Nanobody design against glycine cleavage system protein H

Target, protein H from Crossiella (possibly one domain of it): MFVGHQTLRFTRDHTWVRLQGDTLRVGLTEVLTGGLTGLVEVGLPPLGGALHLLAPCGFLATRTWFGDLFTPAAGLVSERNELLFEDPGLVVRDPYESGWLFELRHTGDPLAGTLDGADYLELVSQVL

Starting nanobody: EVQLVESGGGLVQAGGSLRLSCVASGINFDLYDMAWYRQPPGNERDWVATILAGLGLRADSVKGRFTVSRDNAKNTLYLQMNSLEPEDTATYYCWDEIRKIWGQGTLVTVSS

This is the structural model for those sequences.
């Protein structure tokens, strides 16, 4: 549950971010991954690639559909979770730990507009 | 009052690009399915692309050419259309699945 991850920040696009120095680790929240059935492939951005807001940086593919992924912040990809190439199901089974997607080196304030856990919970509860 | 307003349509040559915008008032894009549909002249409205919980899904007919995205700070849904073909000629509509609201549409004409 995302509630137990107090160091994380969240976006309205159901991503989580963890800031450690000048790197930002990015993953998906259970709100997004809870709707993923039959996930067969995760596409991740290339190492050293430049990520731009509003541009696809990766994808999720199931047997029946294909969805573009977007970055919560601009930056250069410094790491990516290559375990997902062999076991994409980690994204669903363990979204906040082993199911992380990629890390990037950011500039500026990558947390601008992000929500803490309490505010994200409030956002999600307004739907339910 | 909830309202969806599309813009960005126009006449473009085949192979060209356009970006459509849908500005929404009184709704929260982060929490709801928002979509683009298109209606070719004399035909039904067909699904083009959807933002579903932050993911950009799209129909096979536009795969690799169109990208749906969302700017939450501006309450704006975008459709980036590249490599346009004459069969892409249609009125493009923004759709809110939860509230069952259509926009007024924006016409895209792709000439050969």

The starting nanobody meets the target mainly through CDR2 and the neighboring framework. Its Leu55 rests among target Leu32, Leu60, Trp65 and Leu69, while its Asp30, Arg58 and Arg70 form salt bridges with target Arg12, Asp68 and Asp13, respectively. Numbering is sequential along each chain, not by an antibody scheme.

All structures and outcomes here are computed, not measured. Each candidate carries nanobody mutations and is compared with the template, the best design so far, which changes only where stated.

Candidate 1. Gly54→Ser alters a CDR2 residue that grazes target Asp13, Asp68 and Phe70. The mutation is expected to hurt. No reliable complex emerges, perhaps because a polar hydroxyl is poorly accommodated in this spot.

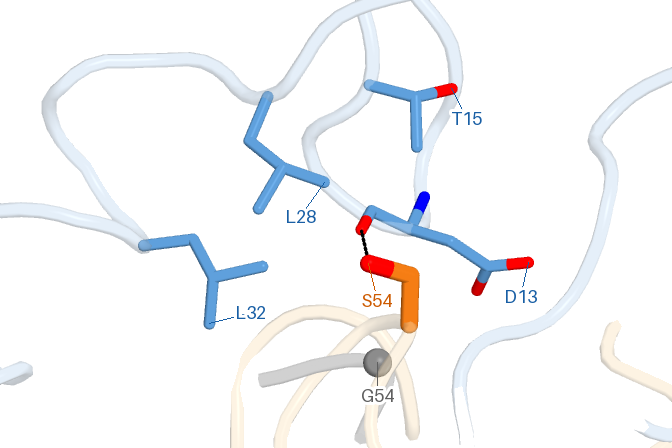
Gly54→Ser near target Asp13, Thr15 and Leu32, with the old side chain gray, the new one orange and target residues blue. In every panel, a dashed line is a polar contact in that particular model; a bond that most other predictions lack is treated as absent in the text.

Candidate 2. Gly56→Ala adds a methyl group where the CDR2 backbone hydrogen-bonds to the backbone of target Asp68. Computed binding goes down. The nanobody's placement becomes uncertain, so there are no contacts to explain the loss.

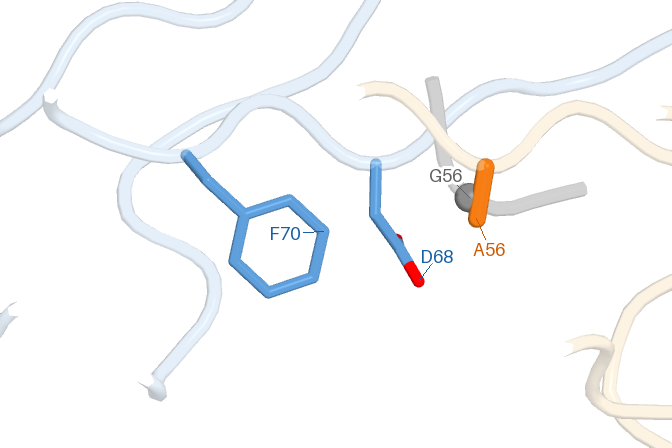
Gly56→Ala beside target Asp68 and Phe70.

Candidate 3. Asp30→Trp replaces the CDR1 residue that lies against target Arg12 and pairs with its charge. This candidate scores below the template. It has no dependable binding geometry, and the large indole ring may be hard to fit here.

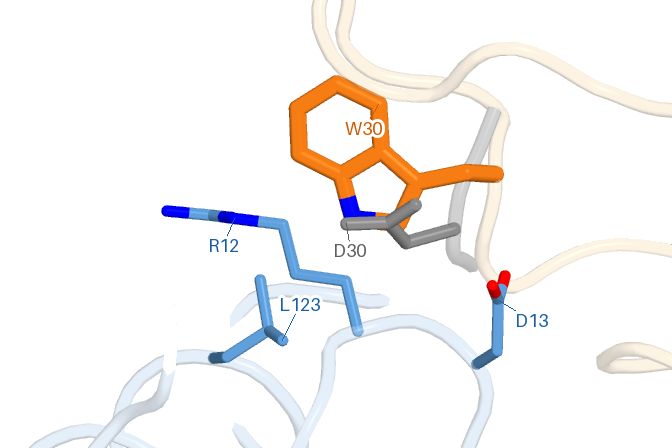
Asp30→Trp with target Arg12, Asp13 and Leu123.

Candidate 4. Ala53→Gly + Arg58→Lys changes two CDR2 residues: Ala53 brushes target Asp13, His14 and Leu32, and Arg58 forms a salt bridge with target Asp68. Predicted binding is improved, and this becomes the template. Lys58 keeps the bridge and adds packing and a backbone hydrogen bond with target Phe66, while Gly53 stays peripheral. Nanobody Gly54 gains backbone bonds to target Asp13 and Phe70, and nanobody Leu52 reaches target Leu32, though contacts with target Trp65, Leu54 and Arg12 are lost elsewhere. The loop seems to seat better, but neither mutation can be credited alone.

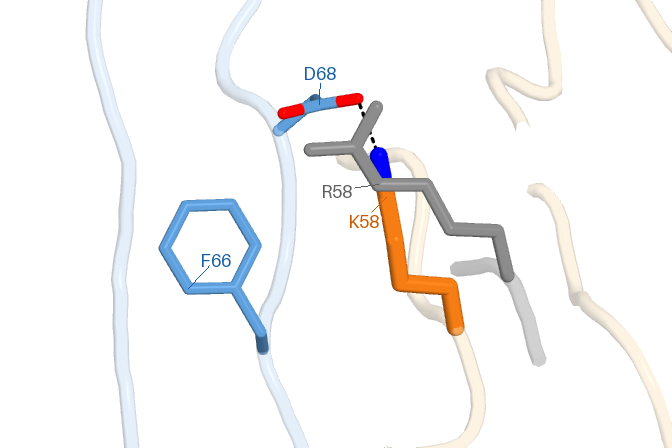
Arg58→Lys with target Phe66 and Asp68.

Candidate 5. Asp30→Gly removes a side chain that now only skims target Arg12 and Leu123. Computed binding goes up, and the mutation is carried forward. Gly30 makes no lasting contact, so any benefit is probably indirect, such as letting CDR1 settle more freely.

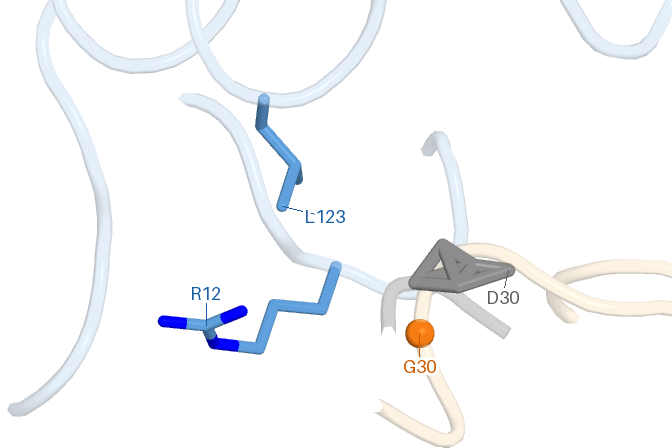
Asp30→Gly near target Arg12 and Leu123.

Candidate 6. Asn28→Asp + Gly54→Asp introduces two acids. Asn28, in CDR1, lightly touches target Arg12, and Gly54 bonds to the backbone of target Asp13 and Phe70. Predicted binding is sharply reduced, with no credible complex. Repulsion between the new Asp54 and target Asp13 is plausible, although the pair does not isolate it.

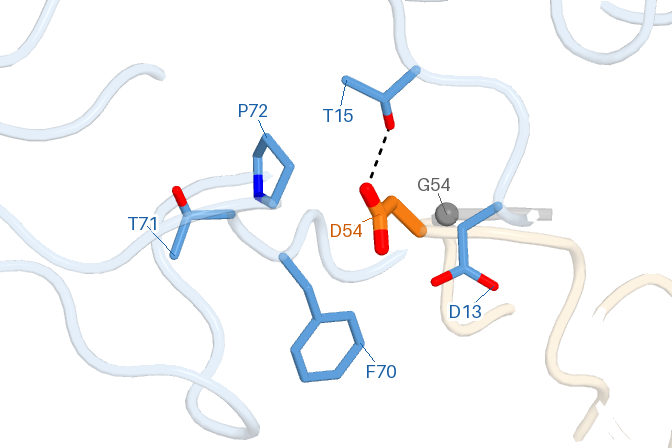
Gly54→Asp with target Asp13, Thr15 and Phe70.

Candidate 7. Gly53→Arg + Gly54→Leu enlarges adjacent residues, the first glancing off target Asp13, His14 and Leu32, the second backbone-bonded to target Asp13 and Phe70. The pair is predicted to be very harmful. The model finds no firm placement, possibly because one or both side chains crowd the closely fitted loop.

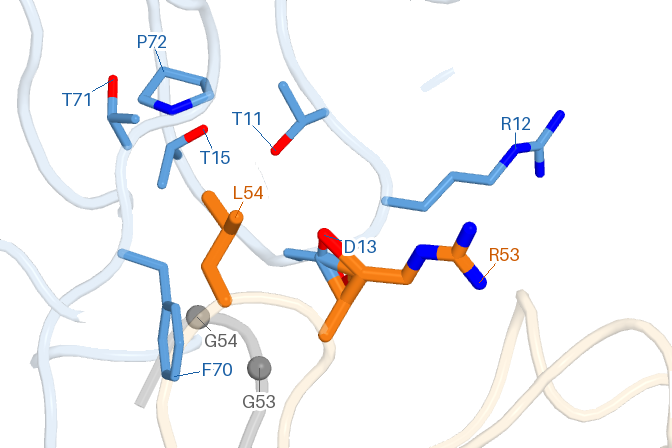
Gly53→Arg + Gly54→Leu among target Arg12, Asp13, Thr15 and Phe70.

Candidate 8. Ile51→Tyr + Leu57→Tyr puts rings into CDR2, where Ile51 just reaches target Phe70 and Leu57 leans on target Trp65. The combination is expected to hurt. Tyr51 hydrogen-bonds to target Asp13 and lies against it and Phe70, and Tyr57 still meets Trp65. Contacts with target Trp65 and Arg12 return elsewhere, but nanobody Gly54 loses its bond to Asp13, and nanobody Leu52 and Leu55 leave target Leu32 and Leu36, respectively. The new contacts may come at the cost of the loop's fit.

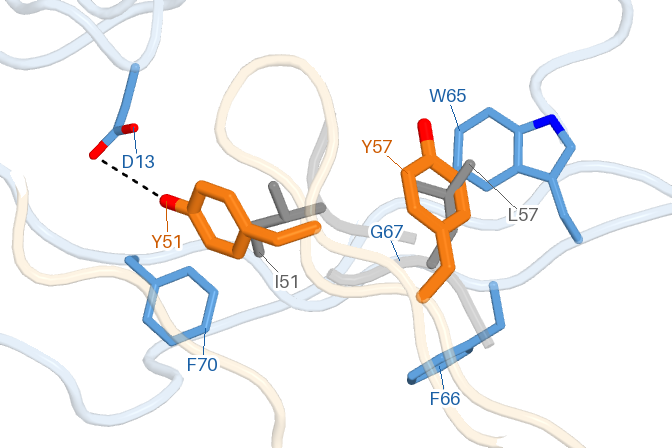
Ile51→Tyr + Leu57→Tyr with target Asp13, Trp65 and Phe70.

Candidate 9. Gly56→Ser places a hydroxyl next to the backbone bond with target Asp68. Computed binding goes down steeply. As with alanine, no trustworthy complex forms, and the cause is unclear.

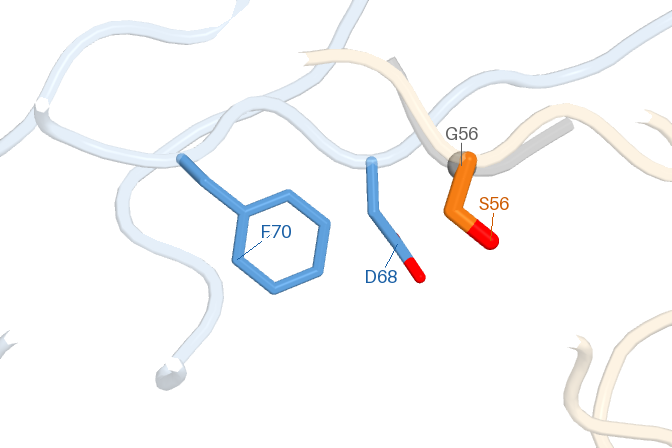
Gly56→Ser beside target Asp68 and Phe70.

Candidate 10. Leu31→Tyr + Leu52→Gly alters two hydrophobic contacts, CDR1 Leu31 with target Leu123 and CDR2 Leu52 with target Leu32. The candidate scores far below the template and has no settled position. Glycine presumably leaves Leu32 uncovered, and tyrosine may be too large, but their effects cannot be separated.

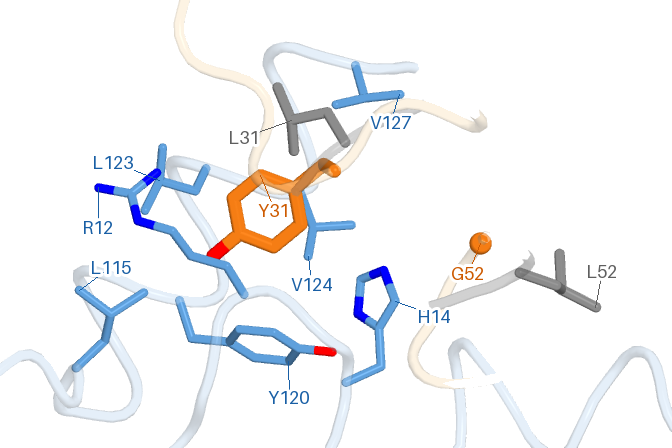
Leu31→Tyr + Leu52→Gly with target His14, Leu123 and Val127.

Candidate 11. Gly56→Asp adds a charge at the residue bonded to the backbone of target Asp68. Predicted binding is greatly reduced. The complex is unresolved, and repulsion from Asp68 could contribute, though it would not explain the losses with neutral side chains.

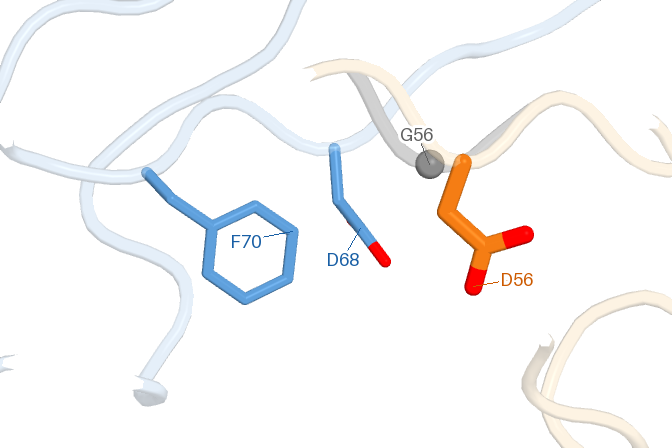
Gly56→Asp beside target Asp68 and Phe70.

Candidate 12. Gly54→Ala adds a methyl group to the residue bonded to the backbone of target Asp13 and Phe70. This is expected to help greatly, and it becomes the template. Both bonds persist, with no new contact to explain the gain. Alanine may stiffen the loop or fill a small nonpolar space unsuited to polar or larger groups, although serine was tried on an earlier template.

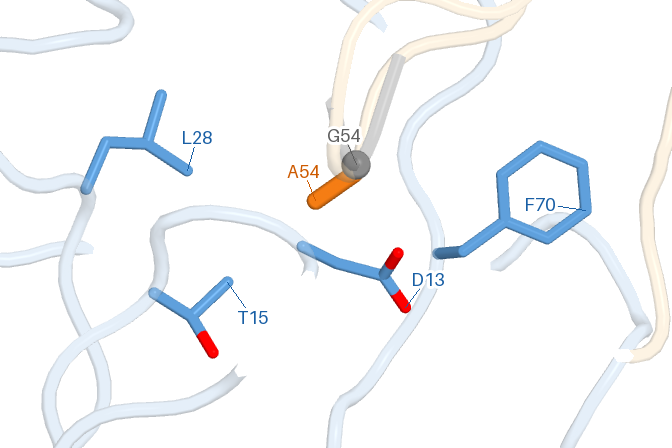
Gly54→Ala with target Asp13, Thr15, Leu28 and Phe70.

Candidate 13. Tyr32→Lys replaces a CDR1 ring in faint contact with target His14. Predicted binding is essentially unchanged, so the template stays. Lys32 lies against target Val127, apparently trading one minor contact for another.

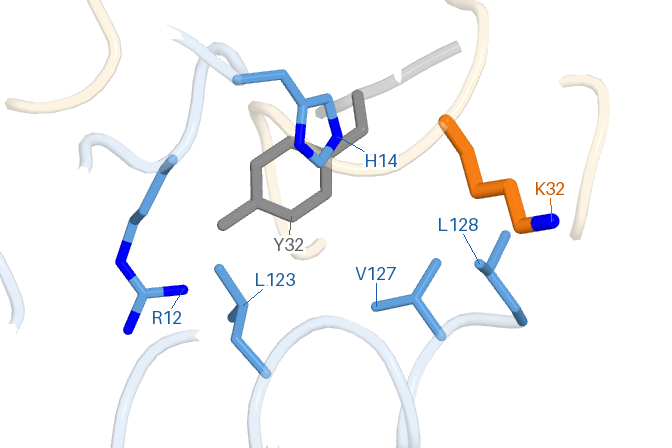
Tyr32→Lys with target His14 and Val127.

Candidate 14. Gly56→Asp + Leu57→Tyr changes the residue bonded to target Asp68 and its neighbor resting on target Trp65. Computed binding goes down sharply, leaving no reliable complex. Asp56 did the same by itself, so it is the likelier cause.

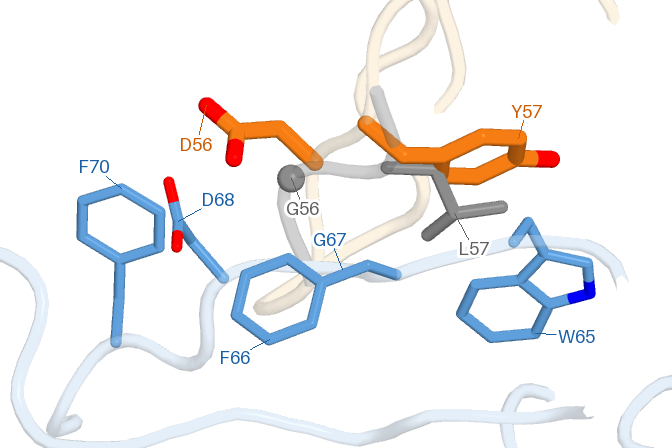
Gly56→Asp + Leu57→Tyr along target Trp65, Asp68 and Phe70.

Candidate 15. Leu52→Phe + Leu57→Ile reshapes the side chains covering target Leu32 and Trp65, respectively. The candidate scores above the template and replaces it. Both residues keep their partners, while nanobody Leu55 gains target Trp65 and gives up Leu36. A closer hydrophobic fit is likely, from either mutation or both.

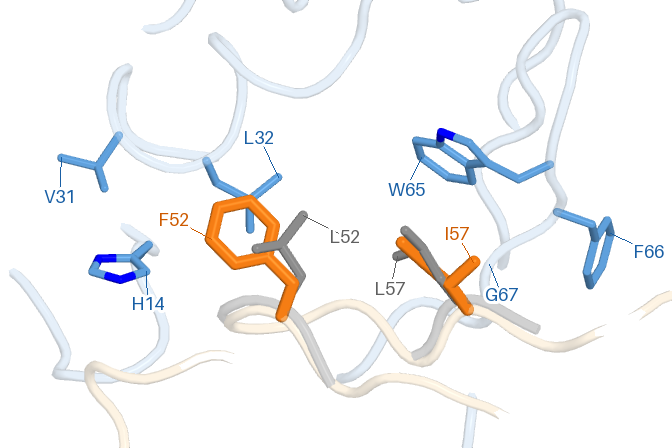
Leu52→Phe + Leu57→Ile with target Val31, Leu32 and Trp65.

Candidate 16. Asn28→Asp + Leu31→Ile alters CDR1, where Asn28 grazes target Arg12 and Leu31 sits on target Leu123 and Val127. The pair is predicted to be harmless but no real gain, and is not kept. Asp28 forms a salt bridge with Arg12, and Ile31 adds Arg12 to leucine's contacts. Charge pairing at this edge may be worth little, and the tolerance of Asp28 points to Asp54 as the problem in candidate 6.

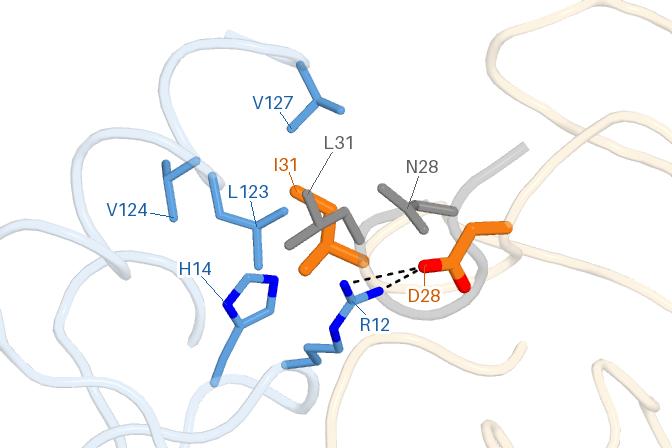
Asn28→Asp + Leu31→Ile with target Arg12, Leu123 and Val127.

Candidate 17. Gly53→Arg puts a long, charged side chain where glycine skirts target Asp13, His14 and Leu32. It is expected to hurt badly. No convincing complex remains, probably for lack of room. Arg53 could thus account for candidate 7, leaving the effect of Leu54 unknown.

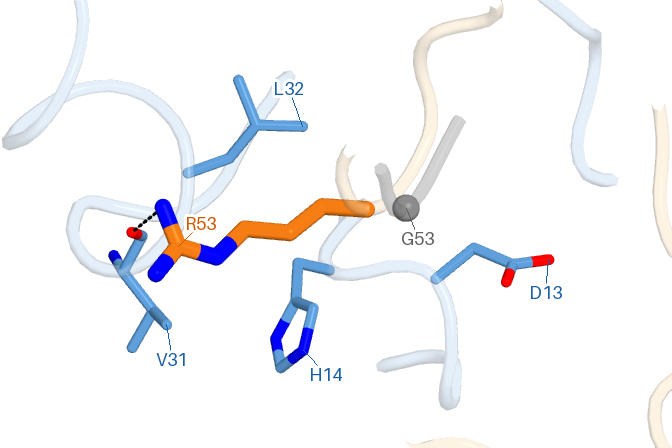
Gly53→Arg among target Asp13, His14, Val31 and Leu32.

Candidate 18. Phe52→Leu + Gly56→His changes the ring on target Leu32 and the residue bonded to target Asp68. Predicted binding is about unchanged, and the template stands. Leu52 still covers Leu32, while His56 keeps the backbone bond and lies against target Phe70. Nanobody Trp47 gains target Trp65 and nanobody residues 55 and 57 gain Gly67, but contacts with target Val127, Pro56 and Phe70 drop away elsewhere. Position 56 can therefore hold a side chain in this setting, perhaps because ring packing repays the cost of losing glycine.

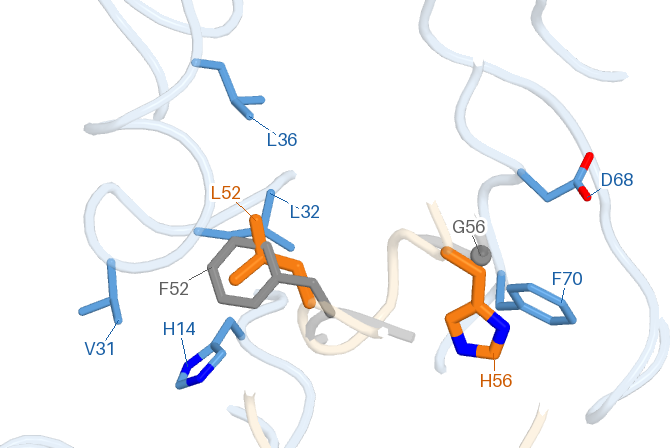
Phe52→Leu + Gly56→His with target Leu32, Asp68 and Phe70.

The best design is candidate 15, carrying Asp30→Gly + Leu52→Phe + Ala53→Gly + Gly54→Ala + Leu57→Ile + Arg58→Lys. It scores far above the starting nanobody, and its interface is predicted with confidence.

Final nanobody: EVQLVESGGGLVQAGGSLRLSCVASGINFGLYDMAWYRQPPGNERDWVATIFGALGIKADSVKGRFTVSRDNAKNTLYLQMNSLEPEDTATYYCWDEIRKIWGQGTLVTVSS

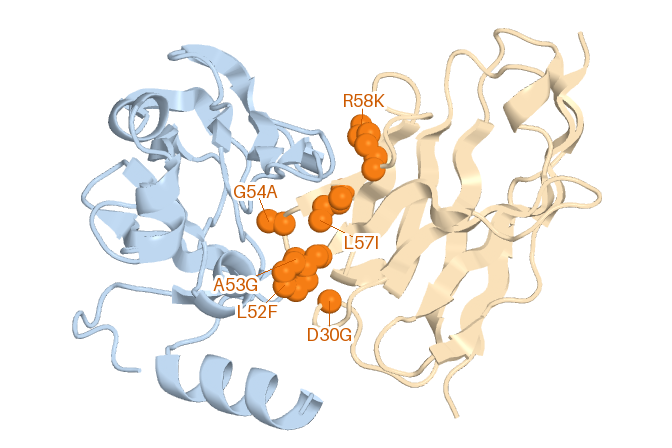
The final complex, with the target pale blue, the nanobody pale orange and the side chains that differ from the start as orange spheres.

The predictions favor a CDR2 that lies close enough to bond backbone to backbone: nanobody position 54 with target Asp13 and Phe70, 56 with Asp68, and 58 with Phe66. They favor glycine at 53 and alanine at 54. Glycine is the safest choice at 56, with histidine tolerated in one pairing.

Around these bonds, the modelled interface uses hydrophobic nanobody side chains: Phe52 on target Leu32, Ile57 on Trp65, Leu55 among Leu32, Leu60, Trp65 and Leu69, and Leu31 on Leu123 and Val127. Nanobody Lys58 and Arg70 supply positive charges for target Asp68 and Asp13, and the framework also rests on target Leu54, Pro56, Phe66 and Phe70. Leu55 and these framework contacts were never varied.

The predictions argue against arginine at nanobody position 53, serine and probably aspartate at 54, and alanine, serine or aspartate at 56. They also disfavor Tyr51 with Tyr57, and Tyr31 with Gly52. At position 30 they prefer glycine and reject tryptophan, and a salt bridge to target Arg12 brings no evident gain.